User: How does an antibody grip strands that mix greasy and charged side chains, bordered by loops with exposed backbone? The target is an archaeal Lrp/AsnC family transcriptional regulator.

Target: MSADSSPAGRSYVLVEVEPGKEEYVIPQLRKMPNVTMVDFVHGDYDVVCVLEGPVRDVDRTVIEIRRIPYIRRTVTLTAFKARLK

Starting antibody Fv: VH: QVQLQESGPGLVKPSETLSLTCTVSGGSFDNELSSWGWIRQPPGKGLEWIGSIYYSGRTRYNPSLKSRVTISVDTSKNQFSLKMNSMTAADTAVYYCARAQLVLILGGEFLVVLVFDYWGQGTLVTVSS VL: QSALTQPPSVSGAPGQRVAISCTGSSANIGAGNGVHWYQQLPRTAPKLLIYGNSNRPSGVPDRFSGSQSGTSASLVITGLQPEDEADYFCQSSESSTKQAVFGTGTKVTVL

Here is the predicted structure of the unmutated complex.
């Protein structure tokens, strides 16, 4: 923890959704605590949620996200960027 | 630094099962951002994705090969394996194992990709009587 | 399932610019799934050259650049050097199956 302030935590939760179920899932994701943006993504996942808050609150929200029907899997990326060397 | 090495027989008889193992060293095999794939290349031809296994244990396979392919993992040995049944001459190829790394690219739009950033040296598998 | 289409070969003299096209469809490149490029030197494994359309991993010279527009992508090599003689493959993802889809490959010859 810095000498300050908790870092402004930003996490990206990548969500794979059962094909054809995105219209059901996306509104549910938008209701979740700490979610500040939900958008479609390109690539091997379908949706990204941007979550802002402490890791504990993000972890709680991820658990609730995984309970939404038609979600196949999720991966959480923290504010440090996952980039190729 | 992650290194991958394929091992297994270089010759398989028609109708038999190919079994290959990829050993992963120097890296984070236990990493939720990594998945592990098999790609093949017939001599003088292009690359064909066979399938991948994810951190969760879930697999995805090329639909054209799905009925005869199984990919599995042994985390205690940092290994993942390919089994392919009912081999034919058309399956003769160099077989590569590779790491697919999940990358989030930030810009005007978010882009999330799985990128094959480390490859094994490849092993030639010949299907012949 | 179809491969992404690349020209079979391109050539250039040392120092020149070459471009390699990669043509897909609305179900892969046109869906915005990202395009990666791999260099394969003779008798070696592919090596990642460009990812996510235009990003270079550390160690890849800036004479390699990538772009994407519509259903197509392009790899450009400026200042062509003898060591660039290799096969180059593009790769994207198929939206419906999440399948990795490779291009047909392009041999770059340095004259």
């Amino acid at each position: 923890m810095s000498a300050d302030s908790s870092p402004a935590g930003r996490s990206y939760v990548l969500v794979e959704v059962e094909p054809g179920k995105e219209e059901y899932v996306i509104p549910q994701l938008r209701k979740m605590p700490n979610v500040t943006m939900v958008d479609f993504v390109h690539g091997d996942y379908d949706v990204v949620c941007v979550l802002e808050g402490p890791v504990r609150d993000v972890d709680r929200t991820v658990i609730e996200i995984r309970r939404i029907p038609y979600i196949r899997r999720t991966v959480t990326l923290t504010a440090f960027k996952a980039r190729l060397k | 630094q992650v290194q991958l090495q394929e091992s297994g027989p270089g010759l398989v008889k028609p109708s038999e099962t190919l079994s290959l193992t990829c050993t992963v060293s120097g890296g984070s095999f236990d990493n939720e951002l990594s998945s592990w794939g098999w790609i093949r290349q017939p001599p003088g031809k292009g690359l064909e994705w066979i399938g991948s296994i994810y951190y969760s244990g879930r697999t995805r396979y090329n639909p054209s090969l799905k009925s005869r392919v199984t990919i599995s993992v042994d985390t205690s040995k940092n290994q993942f394996s390919l089994k392919m049944n009912s081999m034919t001459a058309a399956d003769t190829a160099v077989y590569y194992c590779a790491r697919a790394q999940l990358v989030l690219i930030l810009g005007g739009e978010f882009l999330v990709v799985l990128v094959f950033d480390y490859w094994g040296q490849g092993t030639l598998v010949t299907v012949s009587s | 399932q179809s491969a992404l289409t690349q020209p079979p070969s391109v050539s250039g003299a040392p120092g020149q610019r070459v471009a390699i096209s990669c043509t897909g469809s609305s179900a892969n490149i046109g869906a915005g799934n990202g395009v990666h490029w791999y260099q394969q030197l003779p008798r070696t494994a592919p090596k990642l050259l460009i990812y996510g359309n235009s990003n270079r991993p550390s160690g890849v010279p800036d004479r390699f650049s990538g772009s994407q527009s519509g259903t197509s992508a392009s790899l450009v090599i400026t200042g062509l050097q003898p060591e660039d003689e290799a096969d180059y493959f593009c790769q994207s993802s198929e939206s419906s199956t999440k399948q990795a889809v490779f291009g047909t490959g392009t041999k770059v010859t340095v004259l």

Expert: It has to cover the greasy patches while giving buried polar groups a partner. All structures and outcomes here are computed predictions for the interface, not measurements. Numbering runs sequentially along each chain, and each candidate is compared with the reference, the best design so far.

User: Light-chain S93 hydrogen-bonds to target D44. How does S to G at position 93 change affinity?

Expert: Predicted affinity is about unchanged, so the reference stays. The bond disappears, but the pose shifts and heavy-chain Y54 and L104 reach target G43 and A82, respectively, perhaps compensating.

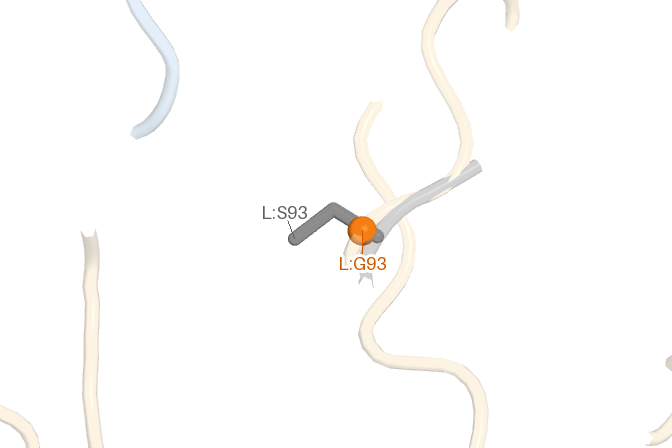
Light-chain S to G at position 93, with no target residue near enough to draw; close-ups show old side chains gray, new ones orange and target residues blue. These views use one predicted model apiece and draw its polar contacts as dashes; a bond that most other predictions lack is treated as absent in the text.

User: Heavy-chain E32 grazes target V75 and T76, while heavy-chain D117 has no steady contact. Would E to Y at position 32 with D to G at position 117 make binding worse or better?

Expert: Far worse, in the prediction. No reliable pose emerges, so contacts cannot explain the loss.

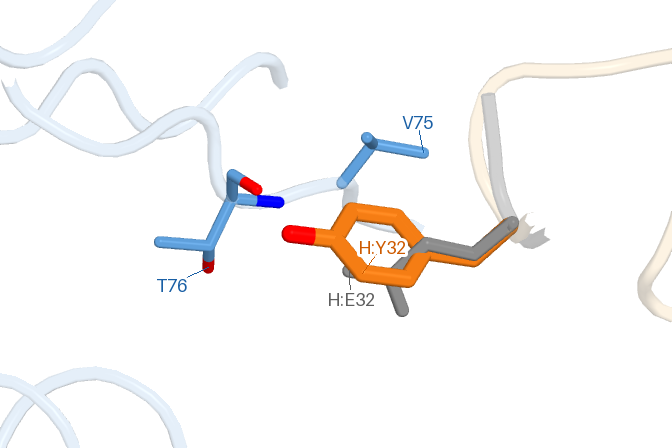
Heavy-chain E to Y at position 32, with target V75 and T76.

User: Heavy-chain L106 rests on target Y12, and light-chain N33 lies against target G43, hydrogen-bonding to its backbone. What happens with heavy-chain L to A at position 106 and light-chain N to G at position 33?

Expert: Predicted binding weakens, and the pose is uncertain. Both substitutions remove contacting atoms, so either could be responsible.

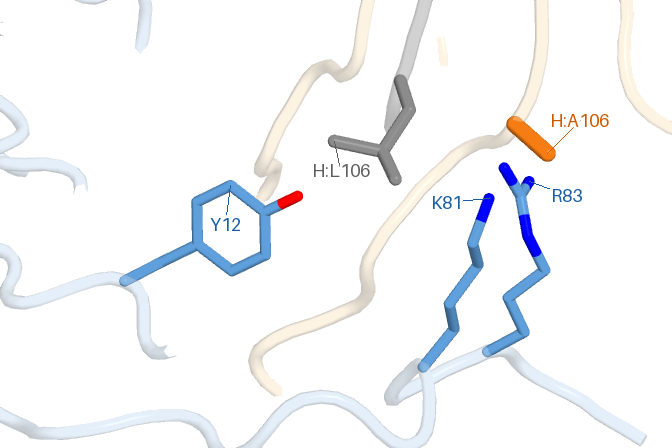
Heavy-chain L to A at position 106, with target Y12, K81 and R83.

User: Heavy-chain G108 has no steady target contact. Tell me whether G to P at position 108 leaves binding better or worse.

Expert: Better, as modelled, and this becomes the reference. Proline makes no steady contact either, but heavy-chain R58 and light-chain S96 gain hydrogen bonds to target R72, and light-chain K98 meets target E16. Heavy-chain L104 and F110 leave target Y12, and heavy-chain V103 leaves target L84. Proline restricts the backbone, so it may favour a useful shape of the long CDR-H3 loop.

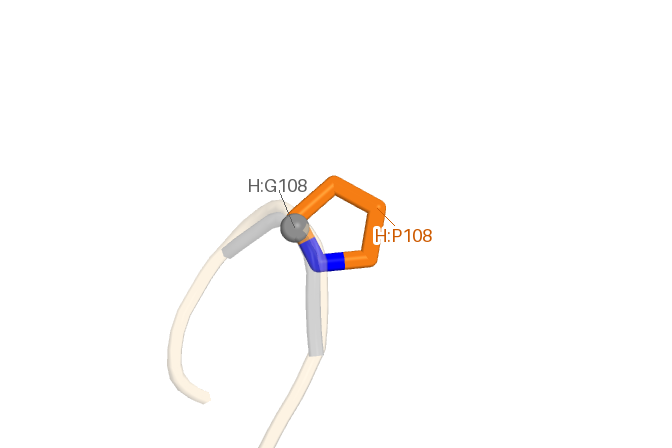
Heavy-chain G to P at position 108, with no target residue near enough to draw.

User: Heavy-chain L111 touches target H42. Heavy-chain V112 contacts target L14 and V41 and pairs its backbone with H42 and D44. What affinity change is expected for L to M at position 111 with V to A at position 112?

Expert: A predicted decrease. In a different pose, methionine finds no steady partner and alanine retains only target V41. Losing the backbone pairing plausibly matters, though neither substitution is isolated.

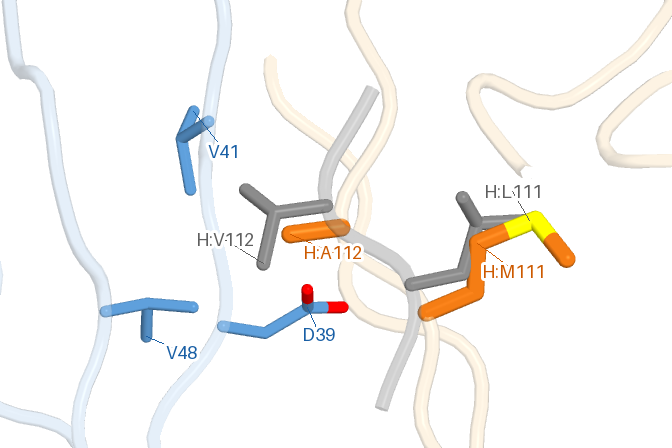
Heavy-chain V to A at position 112 and L to M at position 111, with target D39, V41 and V48.

User: Heavy-chain L114 sits against target D44 and bonds to it through its own backbone; light-chain A100 has no steady contact. Is complex formation favoured by heavy-chain L to H at position 114 with light-chain A to R at position 100?

Expert: It is predicted to be disfavoured. Histidine keeps the backbone bond and hydrogen-bonds to target Y45, while arginine forms a salt bridge with target D44. These gains may not repay the cost of stripping water from polar groups.

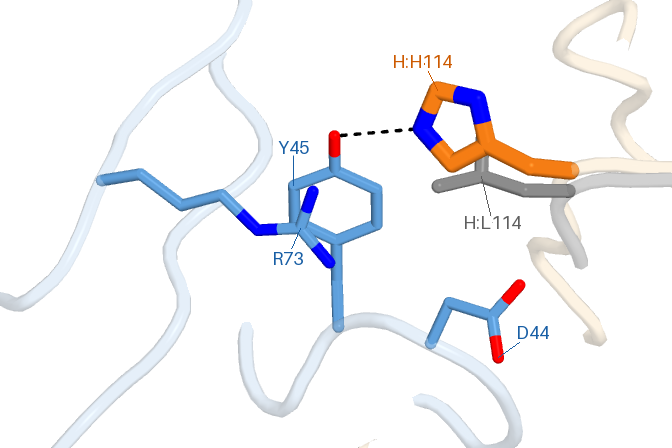
Heavy-chain L to H at position 114, with target D44, Y45 and R73.

User: Light-chain N33 touches target G43; light-chain S96 touches target P19 and makes a backbone hydrogen bond to R72. How does N to L at position 33 with S to Q at position 96 change affinity?

Expert: The prediction is lower affinity. The pose changes and neither new residue holds a target contact, suggesting that at least one fits poorly.

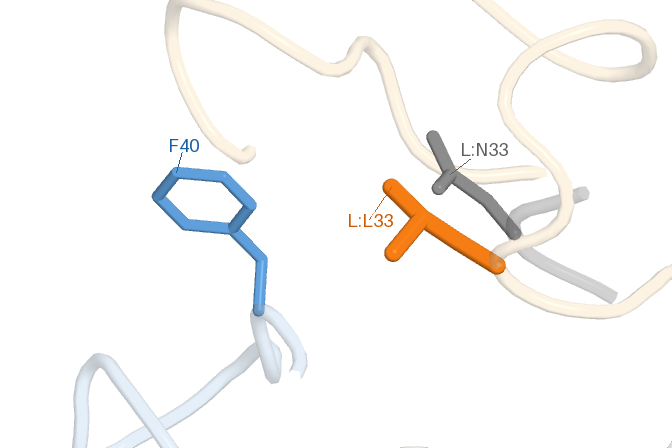
Light-chain N to L at position 33, with target F40.

User: Heavy-chain R60 forms a salt bridge with target E16, near R73, and heavy-chain L114 contacts target D44. Would R to K at position 60 with L to V at position 114 be worse or better?

Expert: Worse, by the prediction. Valine preserves the contacts, but lysine loses the bridge while remaining near the like-charged target R73. Light-chain contacts with target R72 and E16 also go, although CDR-H3 regains target Y12. Arginine's longer reach may matter.

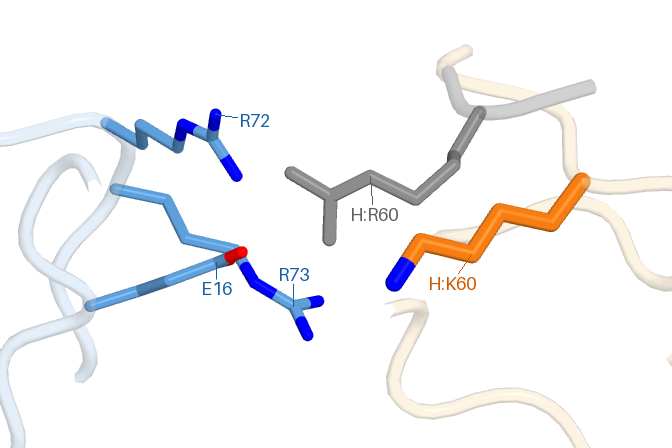
Heavy-chain R to K at position 60, with target E16, R72 and R73.

User: Heavy-chain Y54 lies against target R73, and heavy-chain L104 against target L77. What happens with Y to N at position 54 and L to I at position 104?

Expert: Predicted binding gets much weaker, with no dependable pose. Losing the aromatic face or moving the side chain's branch point could each spoil the fit.

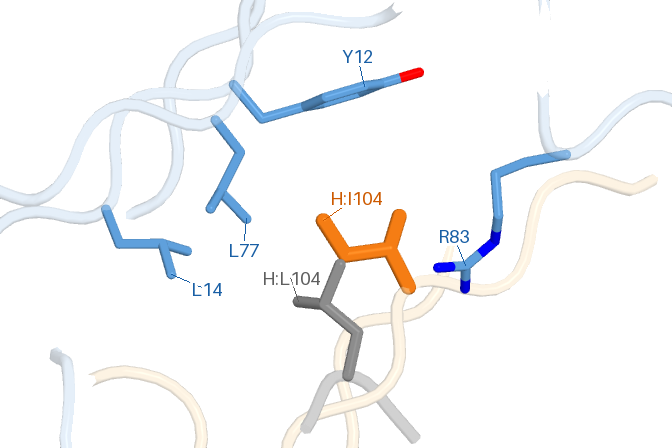
Heavy-chain L to I at position 104, with target Y12, L14, L77 and R83.

User: Take heavy-chain L114 again, with its packing and backbone bond to target D44. Tell me whether L to H at position 114 alone is better or worse.

Expert: Modelled binding is worse. Histidine keeps those contacts and adds packing and a hydrogen bond with target Y45, so the contacts don't explain it. Burying a polar ring may cost more than the bond returns.

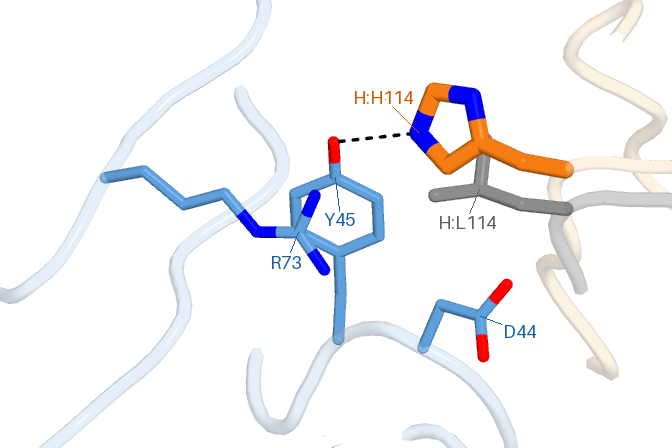
Heavy-chain L to H at position 114, with target D44, Y45 and R73.

User: Heavy-chain L33 touches target L77. Heavy-chain V112 contacts target L14 and V41, pairing its backbone with H42 and D44. What is expected from L to Q at position 33 with V to A at position 112?

Expert: A predicted affinity increase, and both carry into the new reference. Glutamine still touches target L77 and adds a hydrogen bond to the A79 backbone. Alanine gives up target V41 but keeps L14 and the backbone pairing. Heavy-chain E32 gains a salt bridge with target R66 and a bond to the T76 backbone, though heavy-chain R99 nears the like-charged target K81. The new polar anchors may explain the gain, but neither substitution can take sole credit.

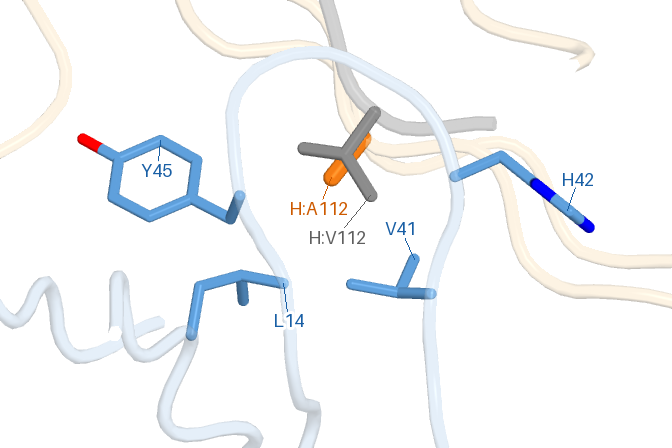
Heavy-chain V to A at position 112, with target L14, V41, H42 and Y45.

User: Heavy-chain D117 brushes target L84, and light-chain N33 bonds to the target G43 backbone. Is complex formation favoured by heavy-chain D to L at position 117 with light-chain N to I at position 33?

Expert: It is strongly disfavoured in the prediction, with no trustworthy pose. Isoleucine cannot supply asparagine's hydrogen bond, and the aspartate might support the CDR-H3 base.

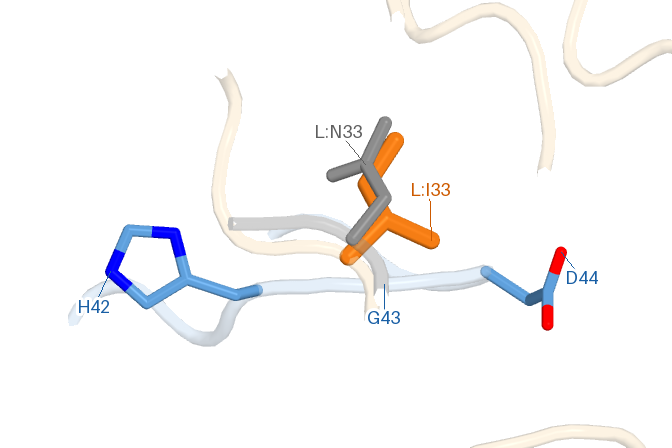
Light-chain N to I at position 33, with target H42, G43 and D44.

User: Heavy-chain E32 bridges to target R66, lies on V75 and T76, and bonds to the T76 backbone. How does E to D at position 32 change affinity?

Expert: It sharply lowers predicted affinity. Aspartate only skims target V75 and T76, and heavy-chain contacts with target A79, K81 and A82 disappear. The charge is the same, so being one carbon shorter probably puts the partners out of reach.

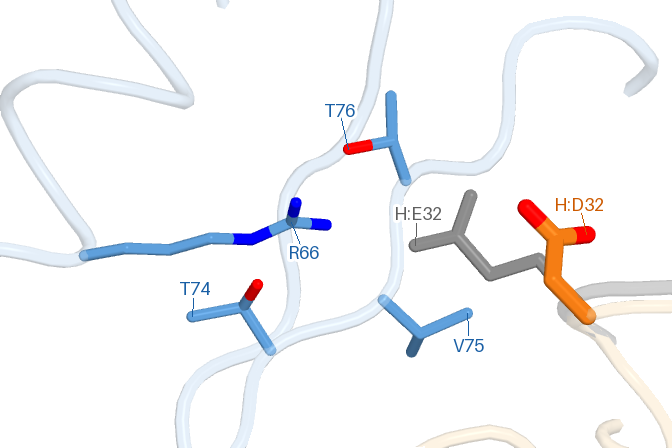
Heavy-chain E to D at position 32, with target R66, T74, V75 and T76.

User: Heavy-chain F29 has no steady contact, and heavy-chain L114 now touches target D44 and Y45. Would F to I at position 29 with L to H at position 114 be worse or better?

Expert: Predicted binding is worse. Isoleucine has no steady contact, histidine again bonds to target Y45, and heavy-chain Q33 loses its bond to target A79. This fits histidine's earlier cost, though isoleucine may also disturb CDR-H1.

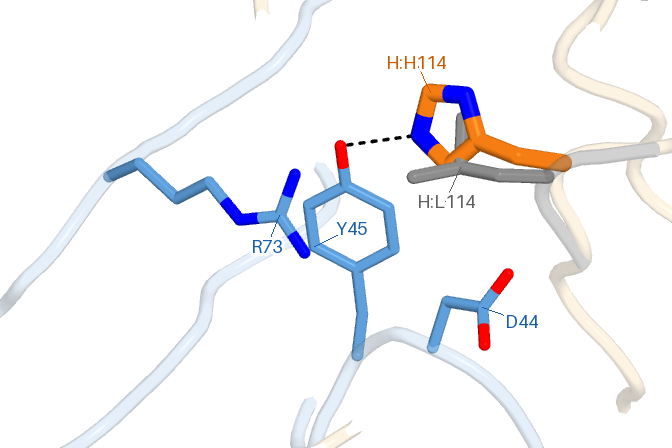
Heavy-chain L to H at position 114, with target D44, Y45 and R73.

User: Heavy-chain R58 makes only glancing contact with target R72 and R73. What happens with R to W at position 58?

Expert: Modelled binding weakens. Tryptophan settles against both arginines, but heavy-chain Q33 loses target A79 and heavy-chain Q101 loses target K81. The bulky ring may gain locally while nudging the binder away elsewhere.

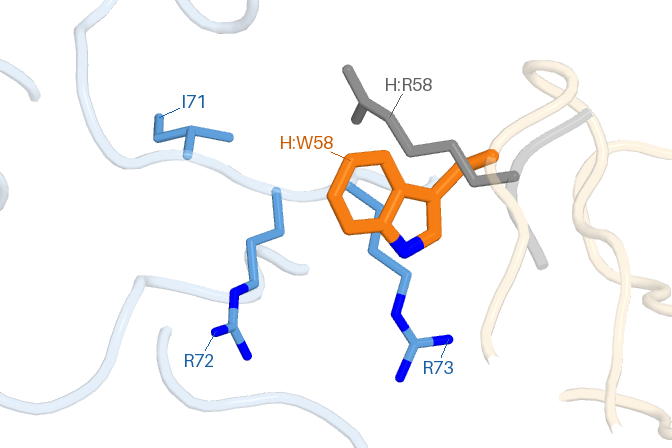
Heavy-chain R to W at position 58, with target I71, R72 and R73.

User: Heavy-chain E32 engages target R66, V75 and T76. Heavy-chain F110 covers target M37, V41 and V48, pairing its backbone with H42. Tell me how E to L at position 32 with F to Y at position 110 fares.

Expert: Far worse in the prediction, without a credible pose. Leucine cannot form the salt bridge, and tyrosine would bring a hydroxyl to a greasy patch; either might hurt.

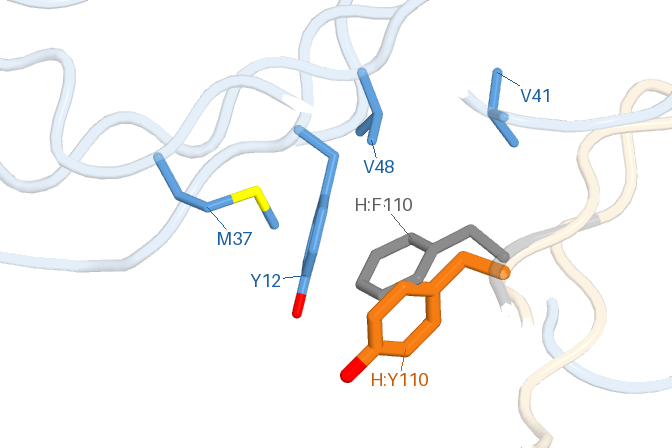
Heavy-chain F to Y at position 110, with target Y12, M37, V41 and V48.

User: Light-chain N33 bonds to the target G43 backbone, and light-chain S58 touches target K85. What is expected from N to G at position 33 with S to I at position 58?

Expert: A large predicted drop in affinity. Glycine hardly reaches target G43, isoleucine has no steady contact, and heavy-chain Q33 and Q101 lose target A79 and K81. Every candidate replacing this asparagine fares worse, suggesting it matters, although each carries another substitution.

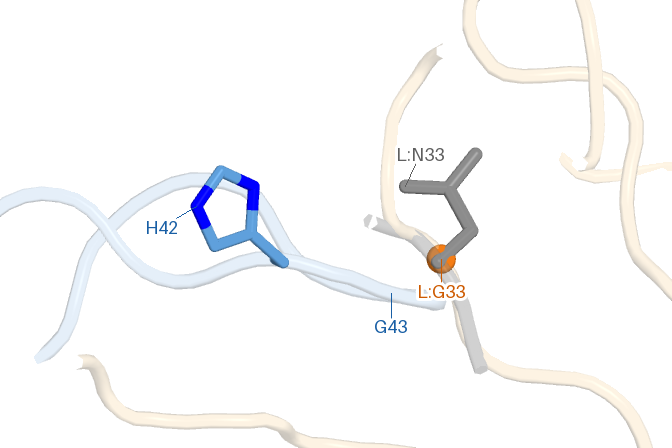
Light-chain N to G at position 33, with target H42 and G43.

User: Which design is best overall?

Expert: The one with heavy-chain G to P at position 108, L to Q at position 33 and V to A at position 112. It is predicted to bind far better than the start, with moderate confidence in its interface.

Final design: VH: QVQLQESGPGLVKPSETLSLTCTVSGGSFDNEQSSWGWIRQPPGKGLEWIGSIYYSGRTRYNPSLKSRVTISVDTSKNQFSLKMNSMTAADTAVYYCARAQLVLILGPEFLAVLVFDYWGQGTLVTVSS VL: QSALTQPPSVSGAPGQRVAISCTGSSANIGAGNGVHWYQQLPRTAPKLLIYGNSNRPSGVPDRFSGSQSGTSASLVITGLQPEDEADYFCQSSESSTKQAVFGTGTKVTVL

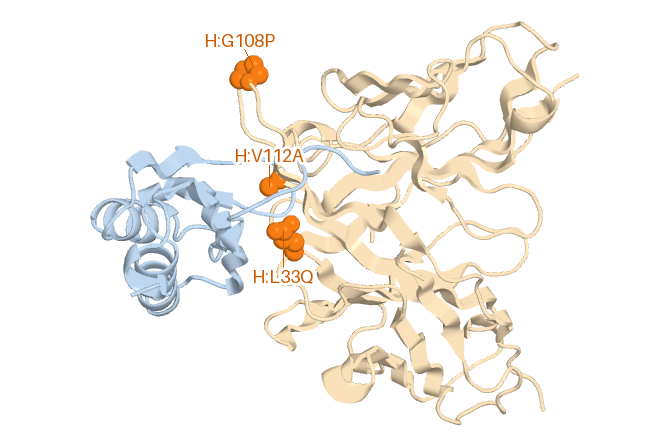
The final complex, with the target pale blue, the binder pale orange and side chains differing from the start as orange spheres.

User: What does this target want from a binder?

Expert: The predictions favour a hydrophobic CDR-H3 with well-placed polar anchors around it. Heavy-chain L102, L104 and F110 cover the target's strands, including L77, M37 and V48, while heavy-chain positions 110, 112 and 114 hydrogen-bond through their backbones to target H42 and D44. Proline suits heavy-chain position 108, and leucine suits 114.

The clearest side-chain preference is heavy-chain E32, long enough to reach target R66. Evidence from paired substitutions also supports heavy-chain Q33 alongside A112, heavy-chain R60 facing target E16, heavy-chain Y54 against target R73, and light-chain N33 at the target G43 backbone.

The predictions argue against shortening heavy-chain E32, or placing histidine at heavy-chain position 114 or tryptophan at 58. Those last two add contacts yet lower predicted affinity, so a new contact is worth having only if the whole interface benefits.